Nanobody substitutions against an archaeal HPt domain

The starting design was a 126-residue nanobody lying across the helices of an archaeal HPt domain-containing protein.

Target: MDGFDAEEWAEMQEMYINHTTKELAKIQEDIDNIIIDSLRTFGHNIKGSGGMYGFEEVTNLGTKIEASAKANDRNKIKLLLEELSDFLKTKI

Starting nanobody: QVQLQESGGGLVQAGGSLRLSCAASGNIDLILIMGWYRQAPGKERELVASITPKGITRYADSVKGRFTISRDNAKNTVYLQMNSLKPEDTAVYYCAALLLGLDAGGGLRLDEYIYWGQGTQVTVSS

The two are predicted to dock like this:
Amino acid sequence: MDGFDAEEWAEMQEMYINHTTKELAKIQEDIDNIIIDSLRTFGHNIKGSGGMYGFEEVTNLGTKIEASAKANDRNKIKLLLEELSDFLKTKI
Amino acid sequence: QVQLQESGGGLVQAGGSLRLSCAASGNIDLILIMGWYRQAPGKERELVASITPKGITRYADSVKGRFTISRDNAKNTVYLQMNSLKPEDTAVYYCAALLLGLDAGGGLRLDEYIYWGQGTQVTVSS
């Protein structure tokens, strides 16, 4: 925020949402075959990046996804990914 | 991970013009903002102009009306048209790209996603 005006910032946030939406779609297409560590990595990355772009709910879901991946709980991860998808759709 | 290739610097007389180019390659889909910074001897590096993918521009007050930044999305290249050059525009000009920070799980800041060109010298003689 310091050093960016509101229009620049809104474009950066839009790009983050669009990119995260694309990455989520790839994961959901491959959810039954993707290895758990890839899901842990995805959760870790959005946990860190979500709040940086002003999306605390993305950080919250990332935290839960990362924890569920460490616990090998693929079913819980599937539910969390649907919650993330629903949230991202509200920001398009 | 992007690479930035600058060109177009040189020596010019006051009142003259130069056009700088910066071509980006690599992971270009992540580029949020491209722009130009400059650093004169003994001074801090300062923003000259920046542009977003949708074409939103920003300029330092000292160059408004004289410099124009533009972007060719097909070539992933930004340009800085510098008109009415003054001796105080003398500096090394650096192309910069801010990338979308996606791996920020260690408390990373946006300034860790800035990539720089090698710089090109602009010298304006009176």
């Amino acid at each position: 925020m310091d050093g960016f005006d509101a229009e620049e910032w809104a474009e950066m946030q839009e790009m983050y949402i669009n990119h995260t939406t694309k990455e989520l779609a790839k994961i959901q297409e491959d959810i039954d075959n993707i290895i758990i560590d890839s899901l842990r990595t995805f959760g870790h990355n959005i946990k860190g990046s979500g709040g940086m772009y002003g999306f605390e709910e993305v950080t919250n879901l990332g935290t839960k996804i990362e924890a569920s991946a460490k616990a090998n709980d693929r079913n819980k991860i599937k539910l969390l990914l649907e919650e993330l998808s629903d949230f991202l759709k509200t920001k398009i | 991970q992007v690479q930035l290739q600058e060109s177009g610097g040189g020596l010019v007389q006051a009142g003259g013009s130069l056009r700088l180019s910066c071509a980006a390659s690599g992971n270009i889909d992540l580029i949020l903002i491209m722009g130009w910074y400059r650093q004169a001897p003994g001074k801090e590096r300062e923003l000259v102009a920046s542009i977003t993918p949708k074409g939103i521009t920003r300029y330092a007050d000292s160059v408004k009306g004289r410099f124009t930044i533009s972007r060719d999305n097909a070539k992933n290249t930004v340009y800085l048209q510098m008109n009415s050059l003054k001796p105080e525009d003398t500096a090394v000009y650096y192309c910069a790209a801010l990338l979308l920070g996606l791996d920020a799980g260690g408390g990373l800041r946006l300034d860790e996603y800035i990539y720089w060109g090698q710089g090109t010298q602009v010298t304006v003689s009176s």

Residues are numbered sequentially along each chain, without an antibody numbering scheme. The nanobody's CDR1 rested on the target's F4, M12 and M15. CDR2 faced an acidic stretch comprising E7, E8, E11 and E14, while CDR3 laid leucines against F4, Y16, H19, M52 and Y53. All structures and binding effects here came from computation rather than measurement. Each mutant was built from, and compared with, the working design, the best so far.

1. We began with L32→I in CDR1 and L100→I in CDR3. L32 had touched target M12 and M15, and L100 target Y16, H19 and Y53. The pair left the nanobody a weaker predicted binder. Both isoleucines kept those partners, and I100 added M15, but binder P53, A104 and L110 each lost a contact. Branching nearer the backbone may have disturbed the surrounding fit.

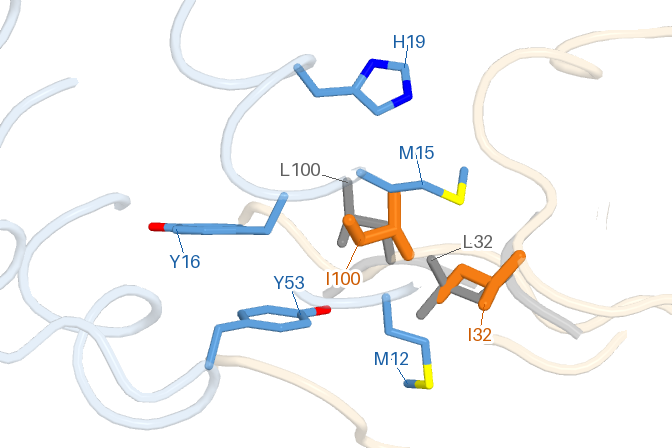
L32→I and L100→I beside M12, M15, Y16, H19 and Y53, with old side chains gray, new ones orange and target residues blue. These views use one predicted model apiece and draw its polar contacts as dashes; the discussion ignores those that don't recur across predictions.

2. Let's talk about L32→R, T52→N and L110→I. L32 had rested on the target's methionines, T52 had hydrogen-bonded to its E11, and L110 had covered its M52 and Y53. Together they hurt predicted binding badly, and no reliable pose emerged. Placing a charge against methionines was one plausible cause among three substitutions.

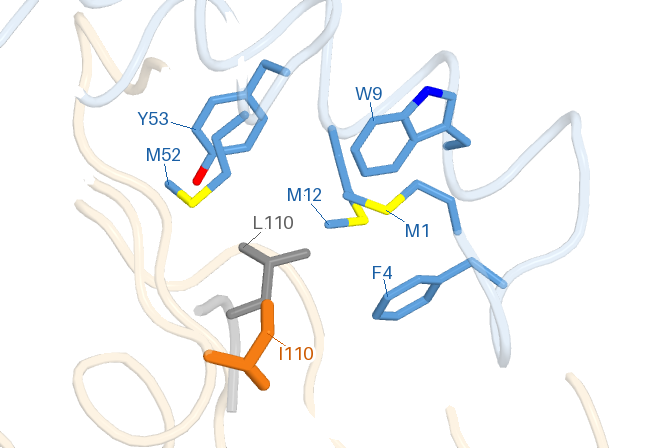
L110→I, overlaid on the earlier pose, near target F4, W9, M52 and Y53.

3. Next came P53→R and R58→Y in CDR2. P53 had touched target M15, while R58 had formed a salt bridge with target E8 and a hydrogen bond to the G3 backbone. The effect on predicted binding was strongly negative, and the nanobody could not be placed with confidence. Tyrosine cannot form that salt bridge, which probably contributed.

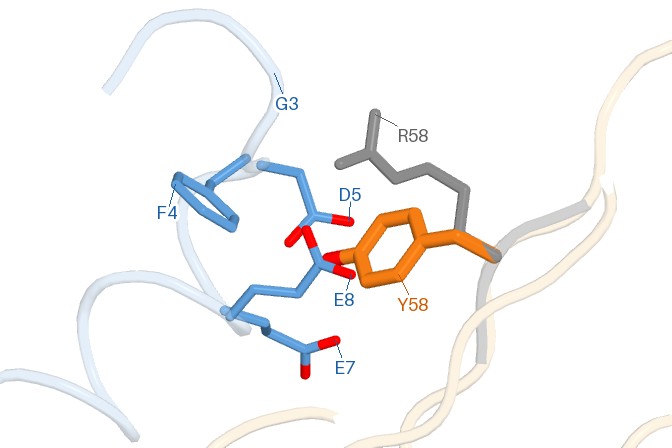
R58→Y, overlaid on the earlier pose, near target G3, E7 and E8.

4. L32→W enlarged the residue on target M12 and M15, and A104→Q lengthened the one on target G48 and M52. These left the nanobody a weaker binder in the model. W32 also reached F4 and E8, and Q104's backbone bonded to H44, but binder L100 lost target Y16 and H19. The added bulk seemed to displace existing packing.

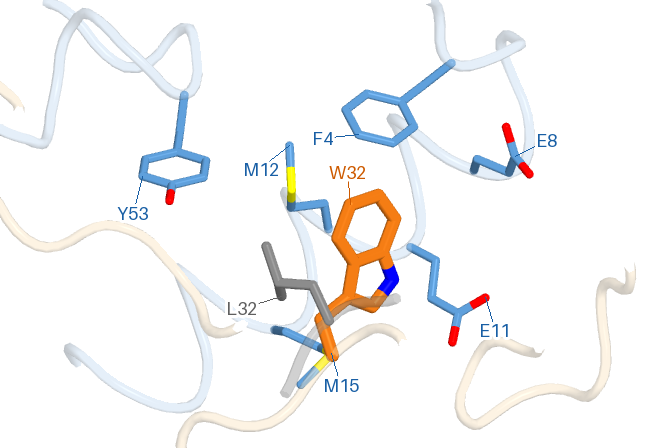
L32→W beside target F4, E8, M12 and M15.

5. Consider L99→N, at a CDR3 residue that only grazed target Y53. It hurt predicted binding. N99 made no lasting contact, and binder L110 lost target M52 and Y53. A hydrophobic residue here probably supported the loop's shape.

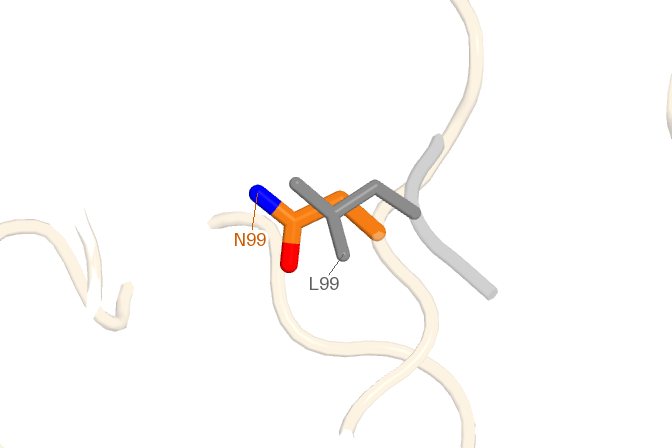
L99→N, with no target residue close enough to draw.

6. This mutant combined P53→G, L99→V and A104→G. P53 had lain on target M15, L99 had brushed Y53, and A104 had touched G48 and M52. The effect on computed binding was positive, and this became the working design. G53 and G104 made backbone hydrogen bonds to target E11 and N45 respectively, while V99 remained peripheral. Glycine may have let both loops approach more closely, though no substitution was tested alone.

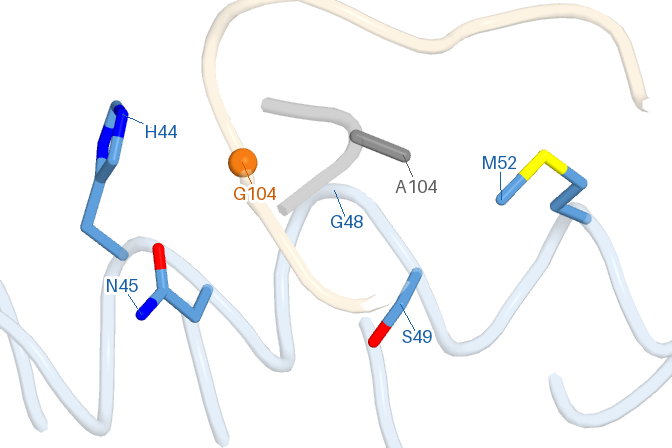
A104→G beside target H44, N45, G48 and M52.

7. V99→L restored the original leucine, alongside R109→Q. The old residues had only skimmed target Y53 and M52, respectively. The pair left the nanobody a stronger predicted binder and was carried forward. The new contacts were just as faint, so they did not explain the gain.

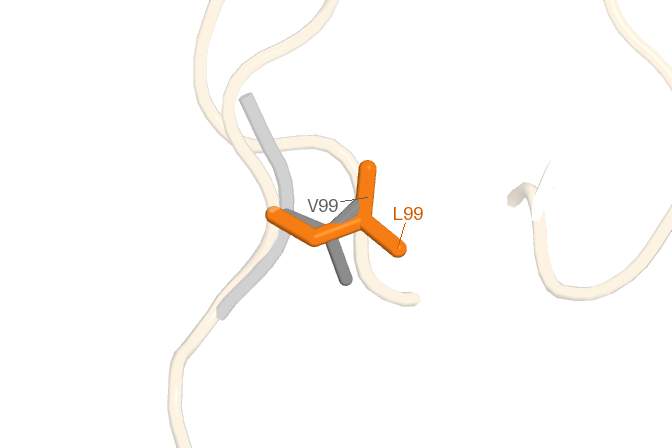
V99→L, with no target residue near enough to show.

8. Now take G53→K and L99→Q. G53's backbone had bonded to target E11, and L99 had lain at the edge of target Y53. These hurt modelled binding. K53 kept the bond but gained no salt bridge, and Q99 had no stable contact. Binder L100 lost target H19, and binder Y113 lost M52. As with asparagine, a polar residue at 99 may have unsettled CDR3.

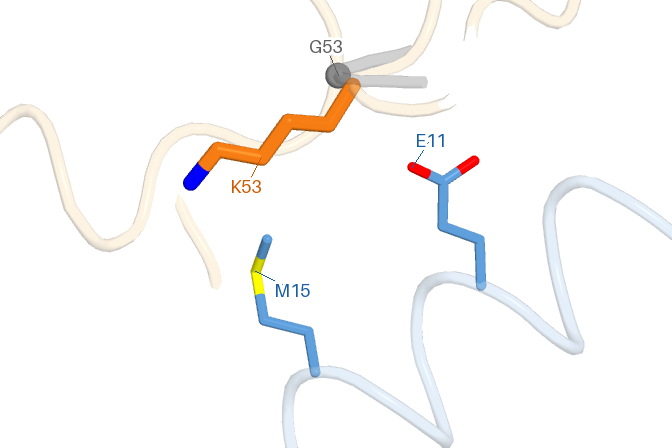
G53→K beside target E11 and M15.

9. L100→V, G101→A and L102→R altered consecutive CDR3 residues. L100 had by now spanned target M15, Y16, H19 and Y53, G101's backbone had bonded to Y53, and L102 had covered Y16 and H19. The effect on predicted binding was sharply negative. V100 retained only Y16 and H19, A101 touched H19 but lost the hydrogen bond, and R102 found no regular partner. These aromatic rings apparently favored leucine's reach and nonpolar surface.

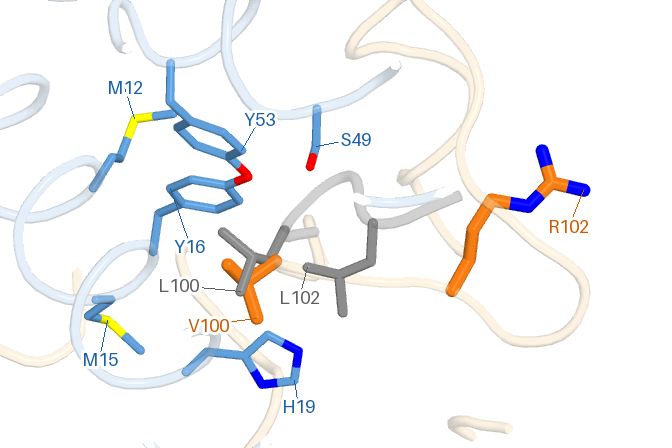
L100→V and L102→R near target M15, Y16, H19 and Y53.

10. L32→W, at the target's M12 and M15, was paired with L102→I, at its Y16 and H19. They left the nanobody a much weaker predicted binder. W32 spread onto F4, E8 and E11, I102 lost Y16, and binder L100 lost H19. Both tryptophan mutants thus pulled L100 from H19, suggesting that the large ring shifted the interface.

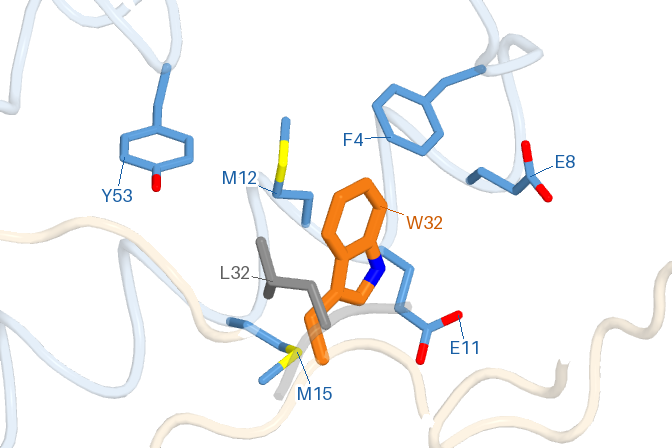
L32→W among target F4, E8, E11, M12 and M15.

11. Let's turn to T52→H, L102→Y and G106→S. T52 had touched target E8 and bonded to E11, L102 had rested on Y16 and H19, and G106 had grazed G48. The combination severely hurt predicted binding and gave no trustworthy pose. Two larger rings may have crowded close-fitting sites.

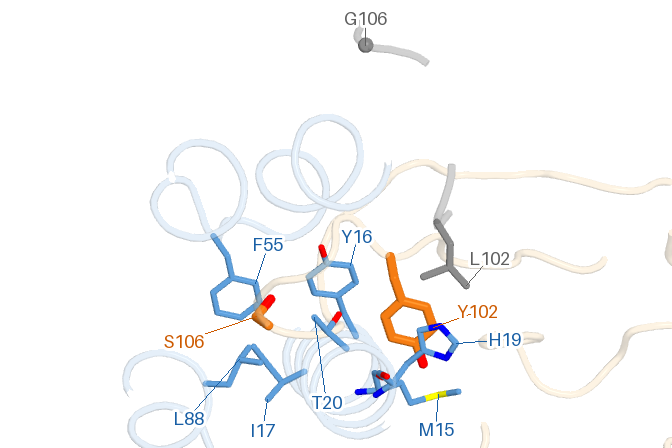
L102→Y and G106→S, overlaid on the earlier pose, with target M15, Y16 and H19.

12. L108→R replaced a CDR3 leucine that scarcely met target M52. Its effect on predicted binding was positive, and the mutant became the working design. R108 was equally peripheral, while a backbone hydrogen bond to target H44 moved from binder G104 to G105. Arginine may have suited an exposed position near an acidic target, although no new salt bridge appeared.

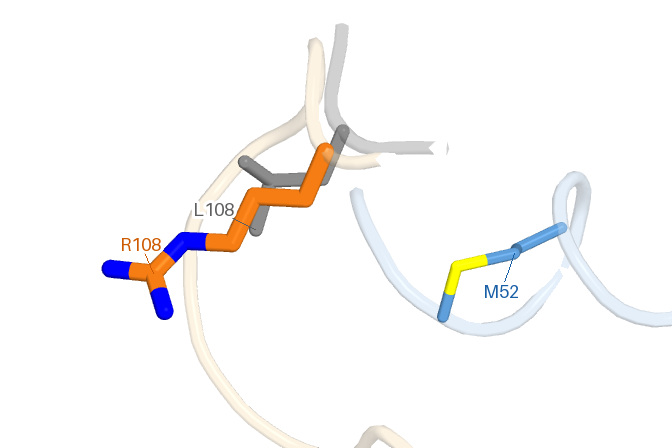
L108→R near target M52.

13. Q109→R restored the original residue where glutamine had brushed target M52. It left the nanobody about as good a predicted binder, and Q109 stayed. Arginine also only skimmed M52, so this position seemed tolerant of either.

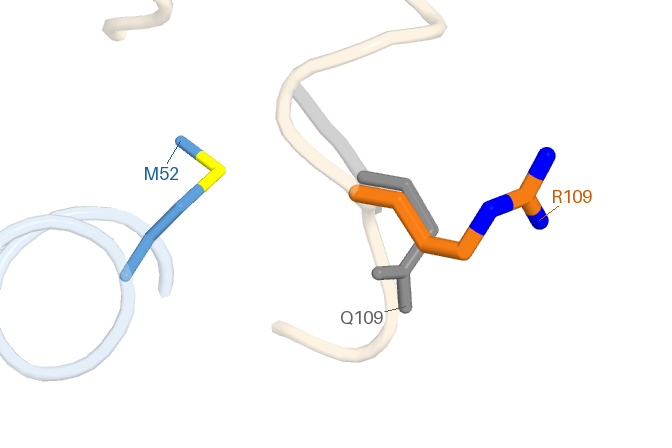
Q109→R near target M52.

14. Let's look at L110→Q with E112→D. L110 had packed against target F4, W9, M52 and Y53, whereas E112 had no persistent contact. Together they hardly changed predicted binding and were not adopted. Q110 kept only F4 and Y53, D112 stayed clear of the target, and binder G105 lost its bond to H44. The contacts did not explain why these losses were tolerated.

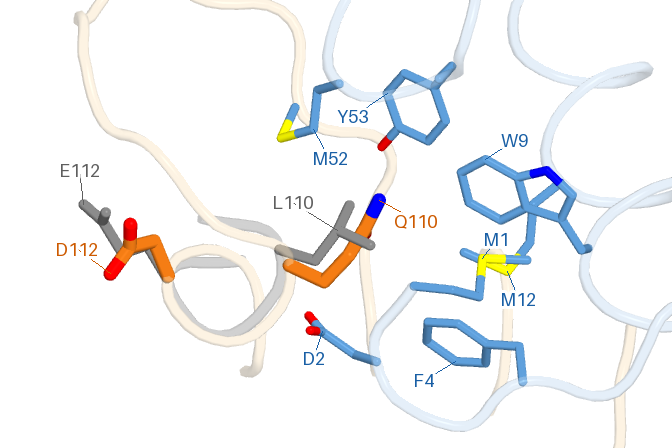
L110→Q and E112→D with target F4, W9, M52 and Y53.

15. L110→Q was then made alone, at the same cluster of target F4, W9, M52 and Y53. The effect on computed binding was negative. Q110 touched only M1 and M52, suggesting that a polar amide fitted this aromatic patch poorly. E112→D may therefore have compensated in the previous mutant.

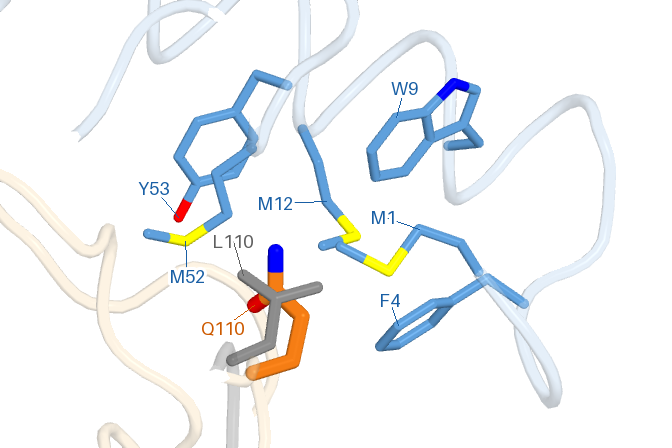
L110→Q near target M1, F4, W9, M52 and Y53.

16. Q109→R, at the fringe of target M52, accompanied L110→Q in that cluster. The two left the nanobody a weaker predicted binder. R109 made no consistent contact, and Q110 held M52 and Y53 but lost F4 and W9. Given the single substitutions, losing the leucine was the likelier cause.

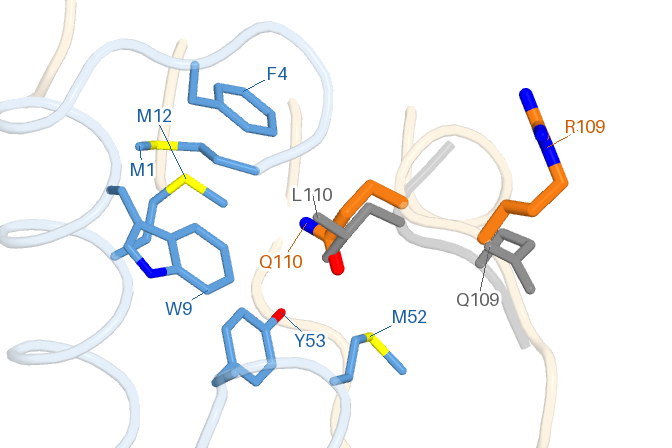
Q109→R and L110→Q beside target F4, W9, M52 and Y53.

17. Now consider G106→S with Q109→R and L110→Q. G106 had grazed target G48, Q109 had skimmed M52, and L110 had covered the aromatic cluster. The trio hurt predicted binding. S106 still only brushed G48, R109 had no steady partner, and Q110 again missed F4 and W9. Serine apparently did not make up for that lost packing.

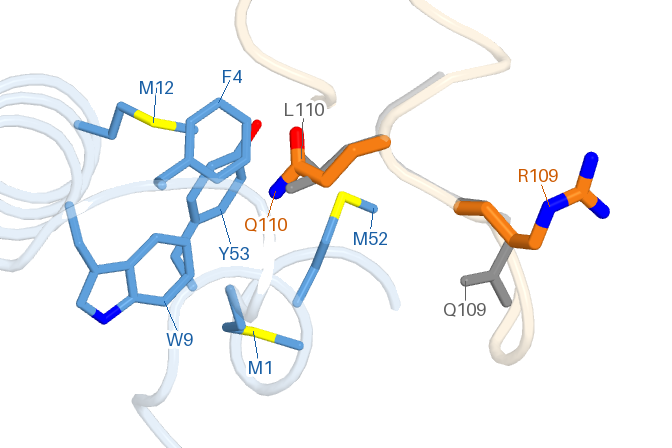
Q109→R and L110→Q near target F4, W9, M52 and Y53.

18. This mutant carried L98→N, D103→G and Q109→R. L98 had packed against target F4, while D103 and Q109 had lightly touched N45 and M52, respectively. The effect on predicted binding was strongly negative. N98 kept only a faint contact with F4, G103 skimmed several residues from H44 to M52, and R109 stayed peripheral. Binder L102 lost target Y16, and G104 lost its bond to N45. Since Q109→R alone was neutral, lost hydrophobic packing at 98 or a loosened loop at 103 was more likely responsible.

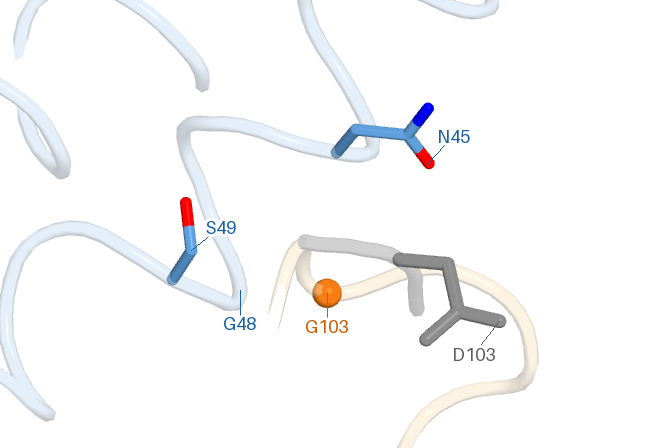
D103→G beside target N45, G48 and S49.

The best design overall was mutant 12, carrying P53→G, A104→G, L108→R and R109→Q. It had a confidently modelled interface and was predicted to bind far better than the start.

Final nanobody: QVQLQESGGGLVQAGGSLRLSCAASGNIDLILIMGWYRQAPGKERELVASITGKGITRYADSVKGRFTISRDNAKNTVYLQMNSLKPEDTAVYYCAALLLGLDGGGGRQLDEYIYWGQGTQVTVSS

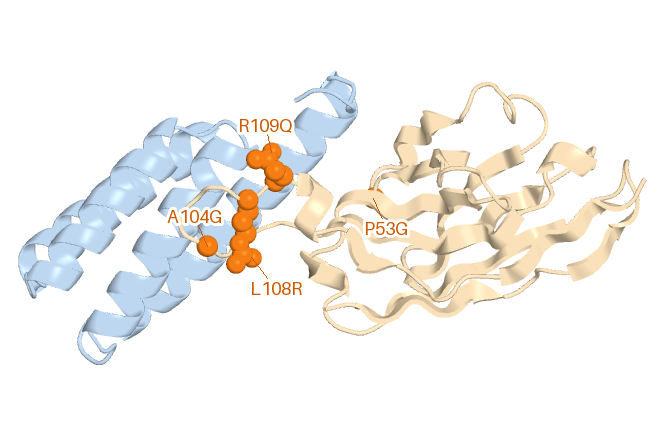
The final complex, with the target pale blue, the binder pale orange and side chains differing from the start as orange spheres.

So what did this target want? The predictions favored moderately sized hydrophobic side chains on its methionines and rings: binder L32 on M12 and M15, I33 and L98 on F4, L100 and L102 on Y16 and H19, and L110 on F4, W9, M52 and Y53. Along its acidic stretch, they favored hydrogen bonds and positive charge, with binder T52 bonding to E11, K54 pairing with E14, and R58 with E8.

They also favored glycine at binder positions 53, 101, 104 and 105, where the backbone bonded to target E11, Y53, N45 and H44, respectively. At the margins, a hydrophobic residue suited 99, arginine suited 108, and 109 accepted glutamine or arginine. Although much of the evidence came from combined substitutions, the predictions argued against tryptophan at 32, polar residues at 99, and trading the packing leucines for polar or β-branched side chains.